Antibody design against a DUF302 domain-containing protein

The target was a DUF302 domain-containing protein from Pseudomonadota: MPDEKLKKLCDNATAAHARIQQEFITINPIVGVSQHMRQNGVPADAMTIECFGSDKRIILVLHDQAPDLISYQLTYKDKDPEKAFMRIPFSEMTADKLYELIKEYFA

The starting antibody Fv, numbered sequentially along each chain, was: VH: EVHLLESGGNLVQPGGSLRLSCAASGFTLLTYYESWVRQAPGKGLEWVSGVYTIVGVADYADAVKGRFTITRDNSKNTLYLQMNSLRAEDTAIYYCAKVYGSVDGTPQRSWGQGTLVTVSS VL: DIQMTQSPSSLSASVGDRVTITCQASQDISSLLAWYQQKPGKAPELRIYDASKLHTGVPSRFSGSGSGTDFTFTISSLQPEDIATYYCQQYRSTLWTFGPGTKVDIK

Here is the predicted structure of the unmutated complex.
């Protein structure tokens, strides 16, 4: 269940990445996956989206205790400061939605 | 570093209510989980309640379900425990604990100093 | 719930002695186990996490080992300041459970 949602999120990120690369020279997203929270007893996995040459990053969290939601933050590399998450239905975090988030935050 | 400070412990009669607070200060990284753990006099540690901070989902030990409510005020970086219908067996020192860090780093853990709740006639 | 047991319930040893405390979990918790030291009137202090990793600033005389269901905490050379009660804690689940504690005294 968590692995399948993480895989779907990765597939959506891959599609968004491809579209960004076709449309923009200056936005070159780097997608990372972290299971460090899970490996340390927190039932969640994370995806990070960063761009070369920017201090910005997007973090997205898939949490077992809210399986129908995805939580995300527009934040900065290596700082993950405490602040509120946006929470939306997982089904709404599509490749199109990720494309828009990447385009708007990293532009 | 993160410093946690509990407050609100007091002497109350059975059936009474209290609200405990846990204020976090210092530079704080993303919080994954916050919890209340209690220790009755001369006894061991017992988990009471926790909140998965990223998603805002709370969970409770069976002994306190329906009587205690854990909440968080993000603007004050403060965790609360509302305790209703208190019983003598709720007498304990209540500690808050926080699990935090970057999503791609090793989580860190901090505990407060505790606040004493005494439920007695 | 995951039940935790500890042995022994108390011990007395001389300064310089090797002290060993064991902890068992009722089900597999991988390496997601912590050891806390608690002195009278004080909050618990983390000493070991991930079964064997020393928390920052913890003296090297403290160590931990184990995986699965059986875990060991060792003080290689007991010092007077190590008088305390020691608790194991599983965090495989966020329904944290603690061992009943082991009181360590100096003879």
């Amino acid at each position: 269940m968590p692995d399948e949602k993480l895989k779907k999120l990765c597939d959506n990120a891959t599609a968004a990445h491809a579209r960004i690369q076709q449309e923009f020279i200056t936005i070159n997203p780097i997608v990372g996956v972290s299971q460090h929270m899970r490996q340390n007893g927190v039932p969640a996995d994370a995806m990070t989206i960063e761009c070369f040459g920017s201090d910005k990053r997007i973090i997205l969290v898939l949490h077992d205790q809210a399986p129908d939601l995805i939580s995300y933050q527009l934040t900065y590399k290596d700082k993950d400061p405490e602040k509120a998450f946006m929470r939306i239905p997982f089904s709404e975090m599509t490749a199109d939605k990720l494309y828009e988030l990447i385009k708007e935050y990293f532009a | 570093e993160v410093h946690l400070l509990e407050s609100g412990g007091n002497l109350v009669q059975p059936g009474g209510s209290l609200r405990l607070s846990c204020a976090a200060s210092g530079f704080t990284l993303l919080t994954y989980y916050e919890s209340w753990v209690r220790q009755a006099p001369g006894k061991g540690l017992e988990w009471v309640s926790g909140v998965y901070t990223i998603v805002g989902v709370a969970d409770y030990a069976d002994a306190v379900k329906g009587r205690f409510t854990i909440t968080r005020d993000n603007s004050k970086n403060t965790l609360y425990l509302q305790m209703n219908s208190l019983r003598a067996e709720d007498t304990a020192i209540y500690y808050c604990a926080k699990v935090y860090g970057s999503v791609d780093g090793t989580p860190q853990r901090s505990w407060g100093q505790g606040t004493l709740v005494t439920v007695s006639s | 719930d995951i039940q935790m047991t500890q042995s022994p319930s108390s011990l007395s040893a001389s300064v310089g002695d090797r002290v060993t405390i064991t902890c068992q979990a009722s089900q597999d918790i991988s390496s997601l186990l912590a050891w806390y030291q608690q002195k009278p009137g004080k909050a618990p202090e983390l000493r070991i996490y991930d079964a064997s990793k020393l928390h920052t600033g913890v003296p090297s005389r403290f160590s931990g080992s184990g995986s699965g269901t059986d875990f060991t905490f060792t003080i290689s050379s007991l010092q007077p300041e190590d008088i305390a009660t020691y608790y194991c804690q599983q965090y495989r689940s966020t329904l944290w459970t603690f061992g009943p504690g082991t009181k360590v005294d100096i003879k």

All structures and outcomes described here were predicted by a structural model, and none was verified by experiment.

The first mutant changed heavy Pro107 to Phe in CDR-H3, where the proline had rested against target Asn40. Predicted binding improved, and this became the running best. The phenylalanine kept that contact and also reached target His36 and Met37, so its larger ring probably covered surface that proline had left open.

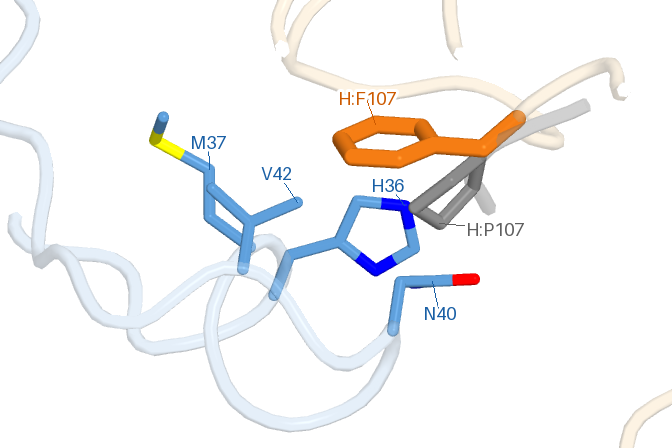
Heavy Pro107 to Phe, with the old side chain in gray, the new one in orange, and target His36, Met37, Asn40 and Val42 in blue. In every panel, a dashed line is a polar contact in that particular model; the text follows the consensus of the predictions, so the two can differ.

The next mutant combined heavy Val55 to Thr, Lys98 to Ala and Gly105 to Ser. Val55 had touched target His63 and Ala66, Lys98 had no stable partner, and the Gly105 backbone had hydrogen-bonded to target His36. Predicted binding was greatly reduced. The model could not place the antibody with confidence, so no contacts explained the loss, and no single replacement could be blamed.

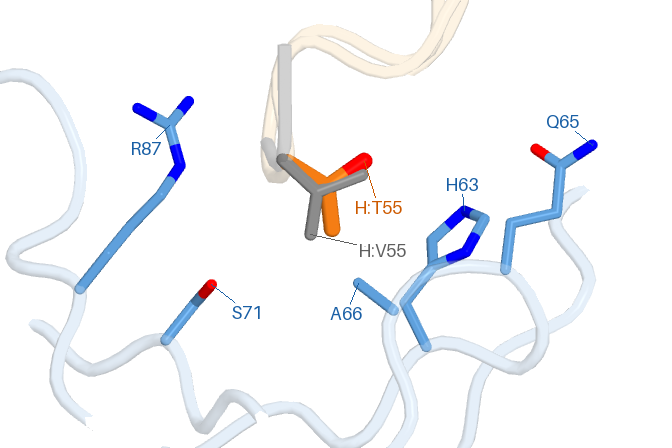
Heavy Val55 to Thr, with target His63, Gln65, Ala66, Ser71 and Arg87.

Heavy Tyr32 to Glu, heavy Val57 to Ile and light Tyr91 to Phe were then tried together. Heavy Tyr32 had lain against target Met37 and Val42, heavy Val57 against target Gln65, and light Tyr91 against target Asn40 and Gly41. The result was a large reduction in predicted binding, again without a reliable structure. A charge beside the nonpolar target Met37 and Val42 was a plausible cause, but it was not tested alone.

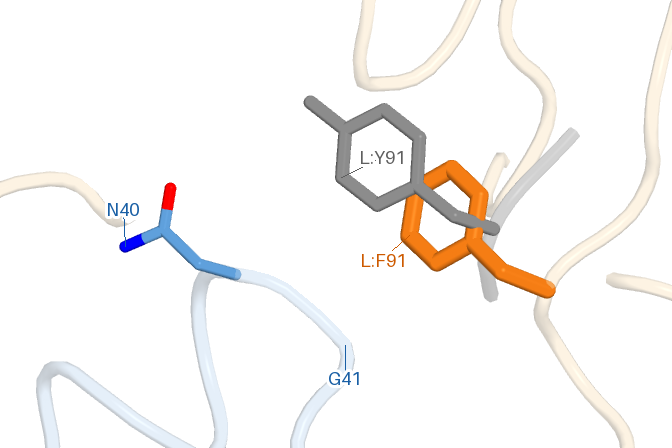
Light Tyr91 to Phe, with target Asn40 and Gly41.

Heavy Val103 to Ile added one carbon to a CDR-H3 residue that touched target Ile59 and made a backbone hydrogen bond to target Asp80. This improved predicted binding, and the replacement joined heavy Phe107 in the running best. Isoleucine kept both interactions and reached target Met37 and Ala46, which valine had touched in the starting design but no longer did. The extra carbon seemed to fill this hydrophobic site more completely.

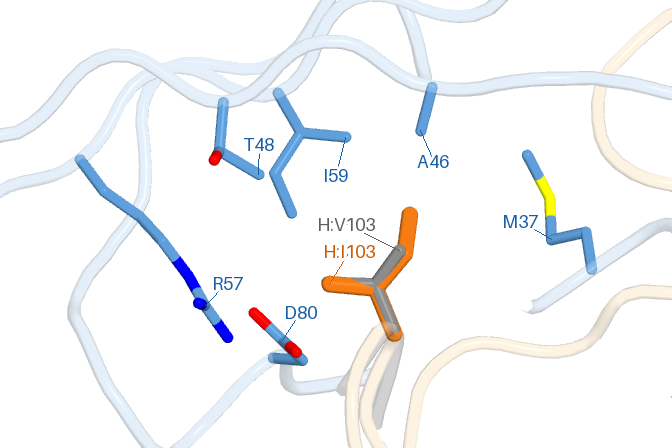
Heavy Val103 to Ile, with target Met37, Ala46, Ile59 and Asp80.

In CDR-H2, heavy Tyr52 to Trp enlarged a ring that lay against target Pro43, His63 and Gln65. Predicted binding was essentially unchanged, so the running best kept tyrosine. Tryptophan held the same partners and added target Val42, while heavy Asp59 gained a hydrogen bond to target Gln65. The site apparently accepted either aromatic ring, and added contacts did not by themselves make a better design.

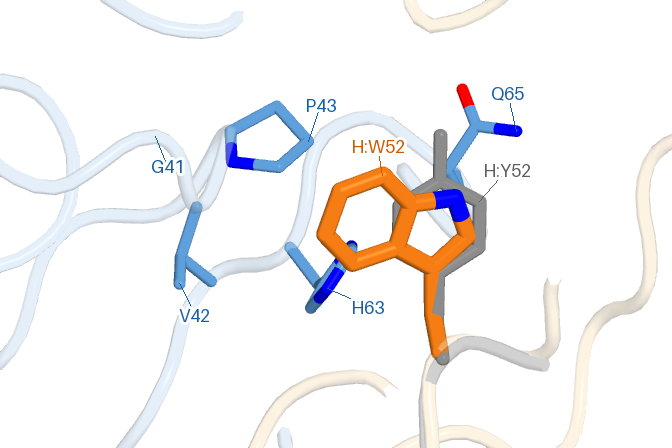
Heavy Tyr52 to Trp, with target Val42, Pro43, His63 and Gln65.

In CDR-H1, heavy Leu30 to Trp replaced a residue that touched target Phe85 and shared a backbone-to-backbone hydrogen bond with target Asp80. Predicted binding was sharply reduced. Tryptophan spread across target Pro81, Glu82, Lys83 and Phe85, but the backbone bond disappeared. The bulky ring probably held the two main chains apart, at a cost that wider side-chain contact could not repay.

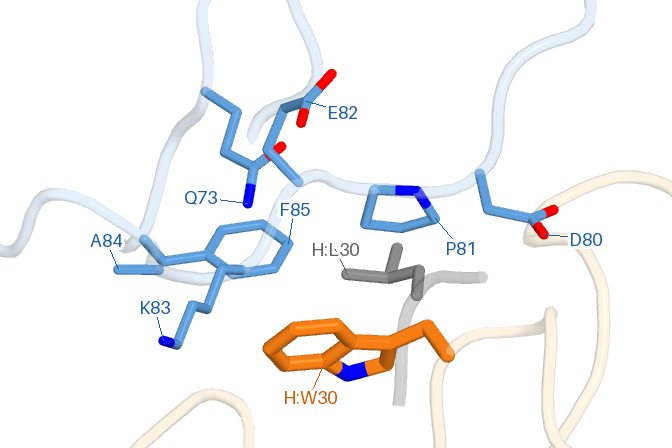
Heavy Leu30 to Trp, with target Asp80, Pro81, Glu82, Lys83 and Phe85.

Heavy Ile54 to Met altered a CDR-H2 residue that sat against target Val61 and Phe85 and made a backbone hydrogen bond to target Arg87. The mutant showed reduced predicted binding. Methionine retained those interactions, reached target Met37 and added a backbone bond to target Ser71, so the contacts did not explain the result. One possibility was that a flexible, unbranched side chain cost more to hold in place than isoleucine.

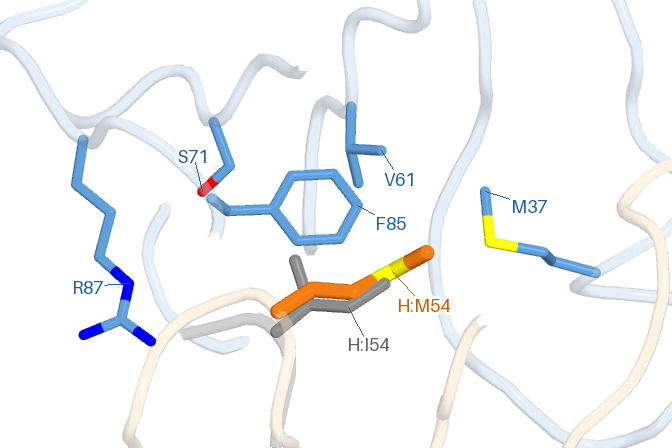
Heavy Ile54 to Met, with target Met37, Val61, Ser71, Phe85 and Arg87.

Heavy Ile103 to Trp put a much larger residue where isoleucine had nestled among target Met37, Ala46 and Ile59. Predicted binding was reduced. Tryptophan gave up target Ala46 and extended to target Pro81 and Phe85, while heavy Leu30 lost target Phe85 and heavy Ile54 lost target Val61. The ring appeared to crowd its neighbors, suggesting that the site had room for a little more than valine but not this much.

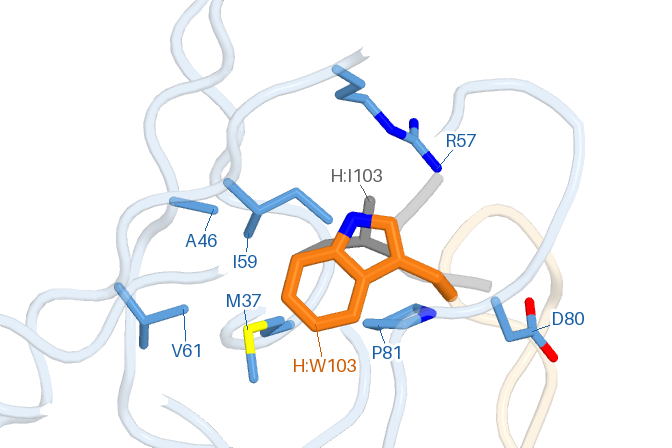
Heavy Ile103 to Trp, with target Met37, Ala46, Ile59, Val61 and Pro81.

Another mutant carried heavy Thr31 to Ser, Gly56 to Glu and Ile103 to Asn. Thr31 had hydrogen-bonded to target Glu82, Gly56 had only grazed target Arg87, and Ile103 had occupied the hydrophobic site. Together they reduced predicted binding. The antibody shifted on the target, heavy Ser31 found no lasting partner, and heavy Asn103 left the hydrophobic site to touch target Lys79. Heavy Glu56 formed a salt bridge with target Arg87, but the one between heavy Asp104 and target Arg57 broke. The losses probably outweighed the gain, though each replacement's share was unknown.

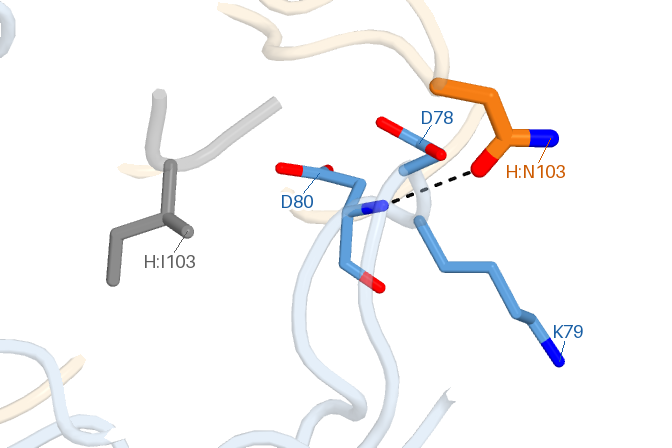
Heavy Ile103 to Asn, with the old antibody laid onto the new pose beside target Asp78, Lys79 and Asp80.

Heavy Tyr52 to Glu exchanged the ring lying on target Pro43, His63 and Gln65 for an acidic side chain. A large reduction in predicted binding followed. Glutamate touched and hydrogen-bonded to target His63 but lost the other partners. Since tryptophan had been tolerated here, the position most likely needed a broad aromatic face, for which a hydrogen bond was a poor substitute.

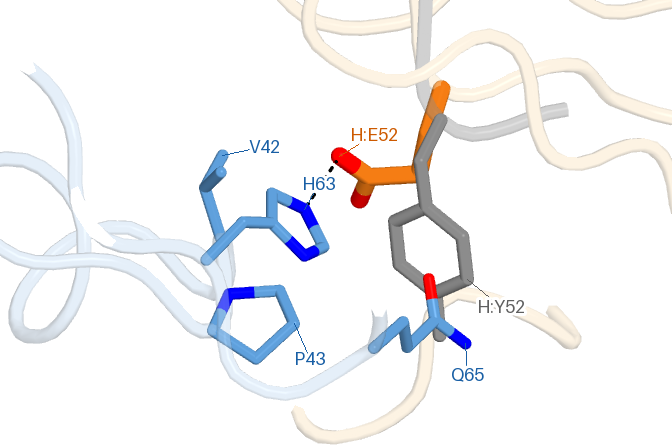
Heavy Tyr52 to Glu, with target Val42, Pro43, His63 and Gln65.

Heavy Arg109 to Gly removed a CDR-H3 side chain that hydrogen-bonded to the backbone of target Asn40. This reduced predicted binding. Glycine made no consistent contact with the target. The missing bond may have been responsible, and glycine may also have loosened the loop, since it allows the backbone more freedom than other residues.

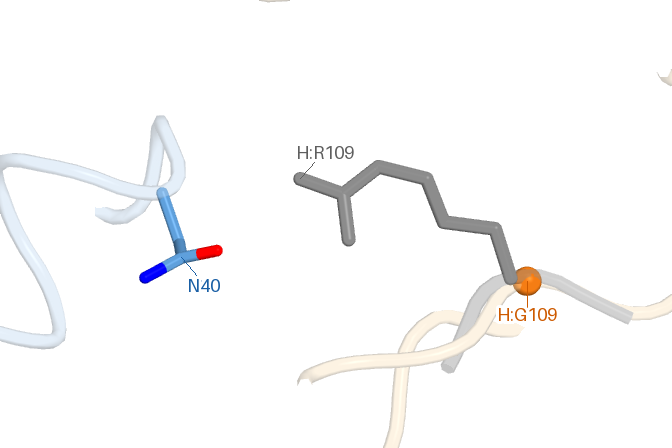
Heavy Arg109 to Gly, with target Asn40.

Heavy Val55 to Gln placed a longer, polar residue where valine had met target His63 and Ala66. Predicted binding was greatly reduced. Glutamine kept those contacts and added hydrogen bonds to target Ser71 and the backbone of target Val61, while heavy Tyr32 lost target Val42 and heavy Tyr52 lost target Gln65. An amide must shed water to enter an interface, and the new bonds perhaps failed to cover both that cost and the disturbed packing.

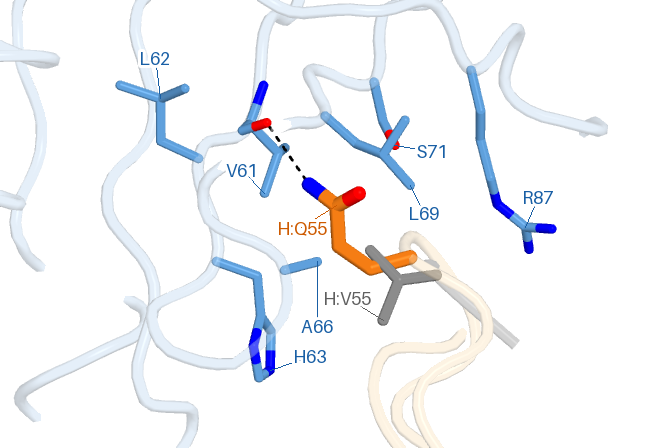
Heavy Val55 to Gln, with target Val61, His63, Ala66 and Ser71.

Heavy Asp104 to Trp replaced a CDR-H3 residue that formed a salt bridge with target Arg57 but also sat near the like charge of target Asp80. Predicted binding was much reduced. Tryptophan lay against target Ser34, Thr48 and Arg57, while heavy Ile103 lost target Ala46 and heavy Ile54 lost target Val61. Losing the salt bridge and adding bulk probably cost more than any relief from repulsion returned.

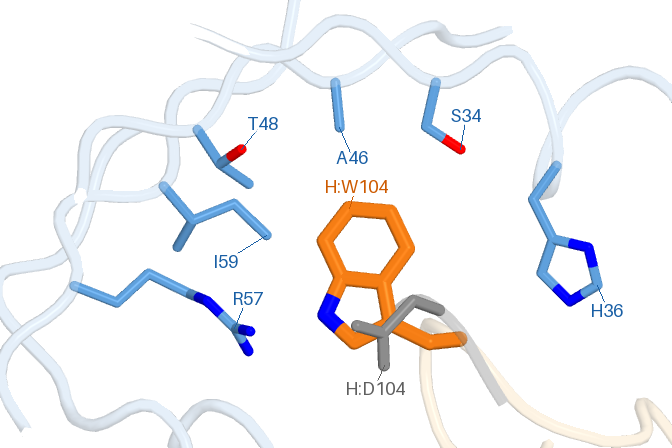
Heavy Asp104 to Trp, with target Ser34, Ala46, Thr48 and Arg57.

Heavy Leu29 to Ser changed a CDR-H1 residue that only brushed target Lys79 through Glu82. It left predicted binding about the same and was not carried forward. Serine stayed in glancing contact with target Asp80 through Glu82, suggesting that this side chain contributed little to the interface.

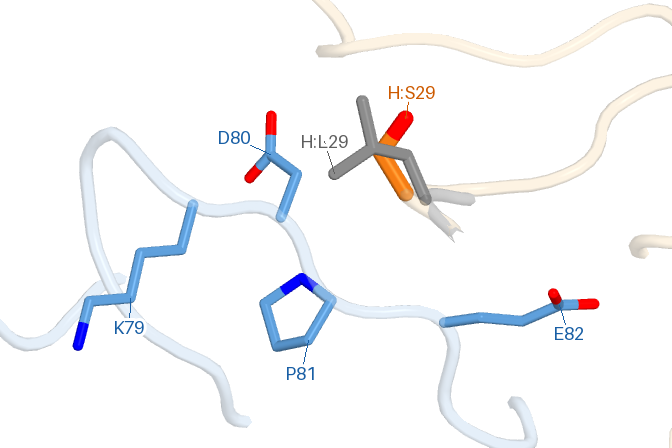
Heavy Leu29 to Ser, with target Lys79, Asp80, Pro81 and Glu82.

Heavy Tyr32 to Leu, Tyr33 to Lys and Ile103 to Val came as a set. Tyr32 had touched target Met37 and Val42, Tyr33 had no regular target partner, and Ile103 had touched target Met37, Ala46 and Ile59. The set strongly reduced predicted binding. Heavy Leu32 kept the tyrosine's partners and heavy Lys33 found none, while heavy Val103 lost target Met37 and its backbone bond to target Asp80. The earlier comparison of valine with isoleucine suggested that this reversal explained part of the loss, but the other replacements could not be judged separately.

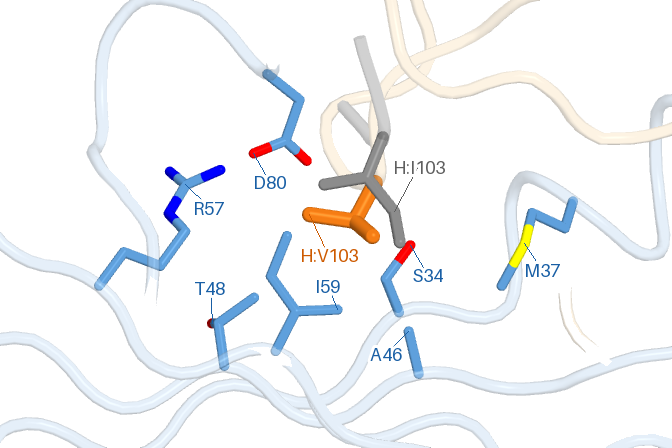
Heavy Ile103 to Val, with target Ser34, Met37, Ala46, Ile59 and Asp80.

Heavy Leu29 to Gln, Tyr52 to Trp and Gly56 to Asp were also tried together. Leu29 had skimmed target Lys79 through Glu82, Tyr52 had covered target Pro43, His63 and Gln65, and Gly56 had just reached target Arg87. Predicted binding improved, making this the running best. Heavy Trp52 again added target Val42, while heavy Gln29 and Asp56 remained in only faint contact. Elsewhere, heavy Asp59 and Ser102 gained hydrogen bonds to target Gln65 and Asp80, respectively. Heavy Asp56 may have offered a loose attraction to target Arg87, although no salt bridge appeared. Tryptophan alone had made no clear difference, so the gain could be assigned only to the combination.

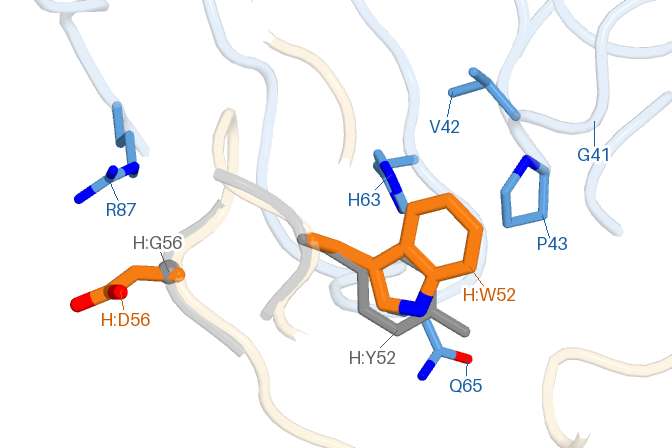
Heavy Tyr52 to Trp and Gly56 to Asp, with target Val42, Pro43, His63, Gln65 and Arg87.

That mutant was the best design overall, with predicted binding greatly improved over the start. It carried heavy Leu29 to Gln, Tyr52 to Trp, Gly56 to Asp, Val103 to Ile and Pro107 to Phe, with the light chain unchanged.

Its sequence was: VH: EVHLLESGGNLVQPGGSLRLSCAASGFTQLTYYESWVRQAPGKGLEWVSGVWTIVDVADYADAVKGRFTITRDNSKNTLYLQMNSLRAEDTAIYYCAKVYGSIDGTFQRSWGQGTLVTVSS VL: DIQMTQSPSSLSASVGDRVTITCQASQDISSLLAWYQQKPGKAPELRIYDASKLHTGVPSRFSGSGSGTDFTFTISSLQPEDIATYYCQQYRSTLWTFGPGTKVDIK

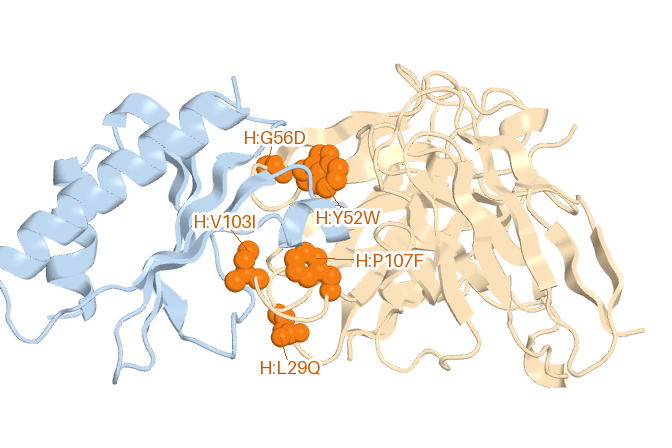
The whole final complex, with the target in pale blue, the antibody in pale orange and the side chains that differ from the start as orange spheres.

Taken together, the predictions favored a binder that covered the target's nonpolar surface with closely fitted heavy-chain residues. Isoleucine was the best residue tried at heavy position 103, against target Met37, Ala46 and Ile59, and phenylalanine outdid proline at heavy 107, beside target His36, Met37 and Asn40. Heavy 52 called for an aromatic ring over target Pro43 and His63. Compact aliphatic residues were preferred at heavy Leu30, Ile54 and Val55, and heavy Tyr32 seemed worth keeping, though it was changed only in combinations.

Around that core, the predictions favored preserving the salt bridge from heavy Asp104 to target Arg57, the backbone bond from heavy Leu30 to target Asp80, and the bond from heavy Arg109 to the backbone of target Asn40. Heavy 29 tolerated polar residues, and heavy 56 accepted aspartate in combination. The changes to avoid were tryptophan at heavy 30, 103 or 104, methionine at heavy 54, and polar or charged residues in place of the nonpolar packing at heavy 52, 55 and probably 103. New contacts tended to help predicted binding only when these central interactions stayed intact.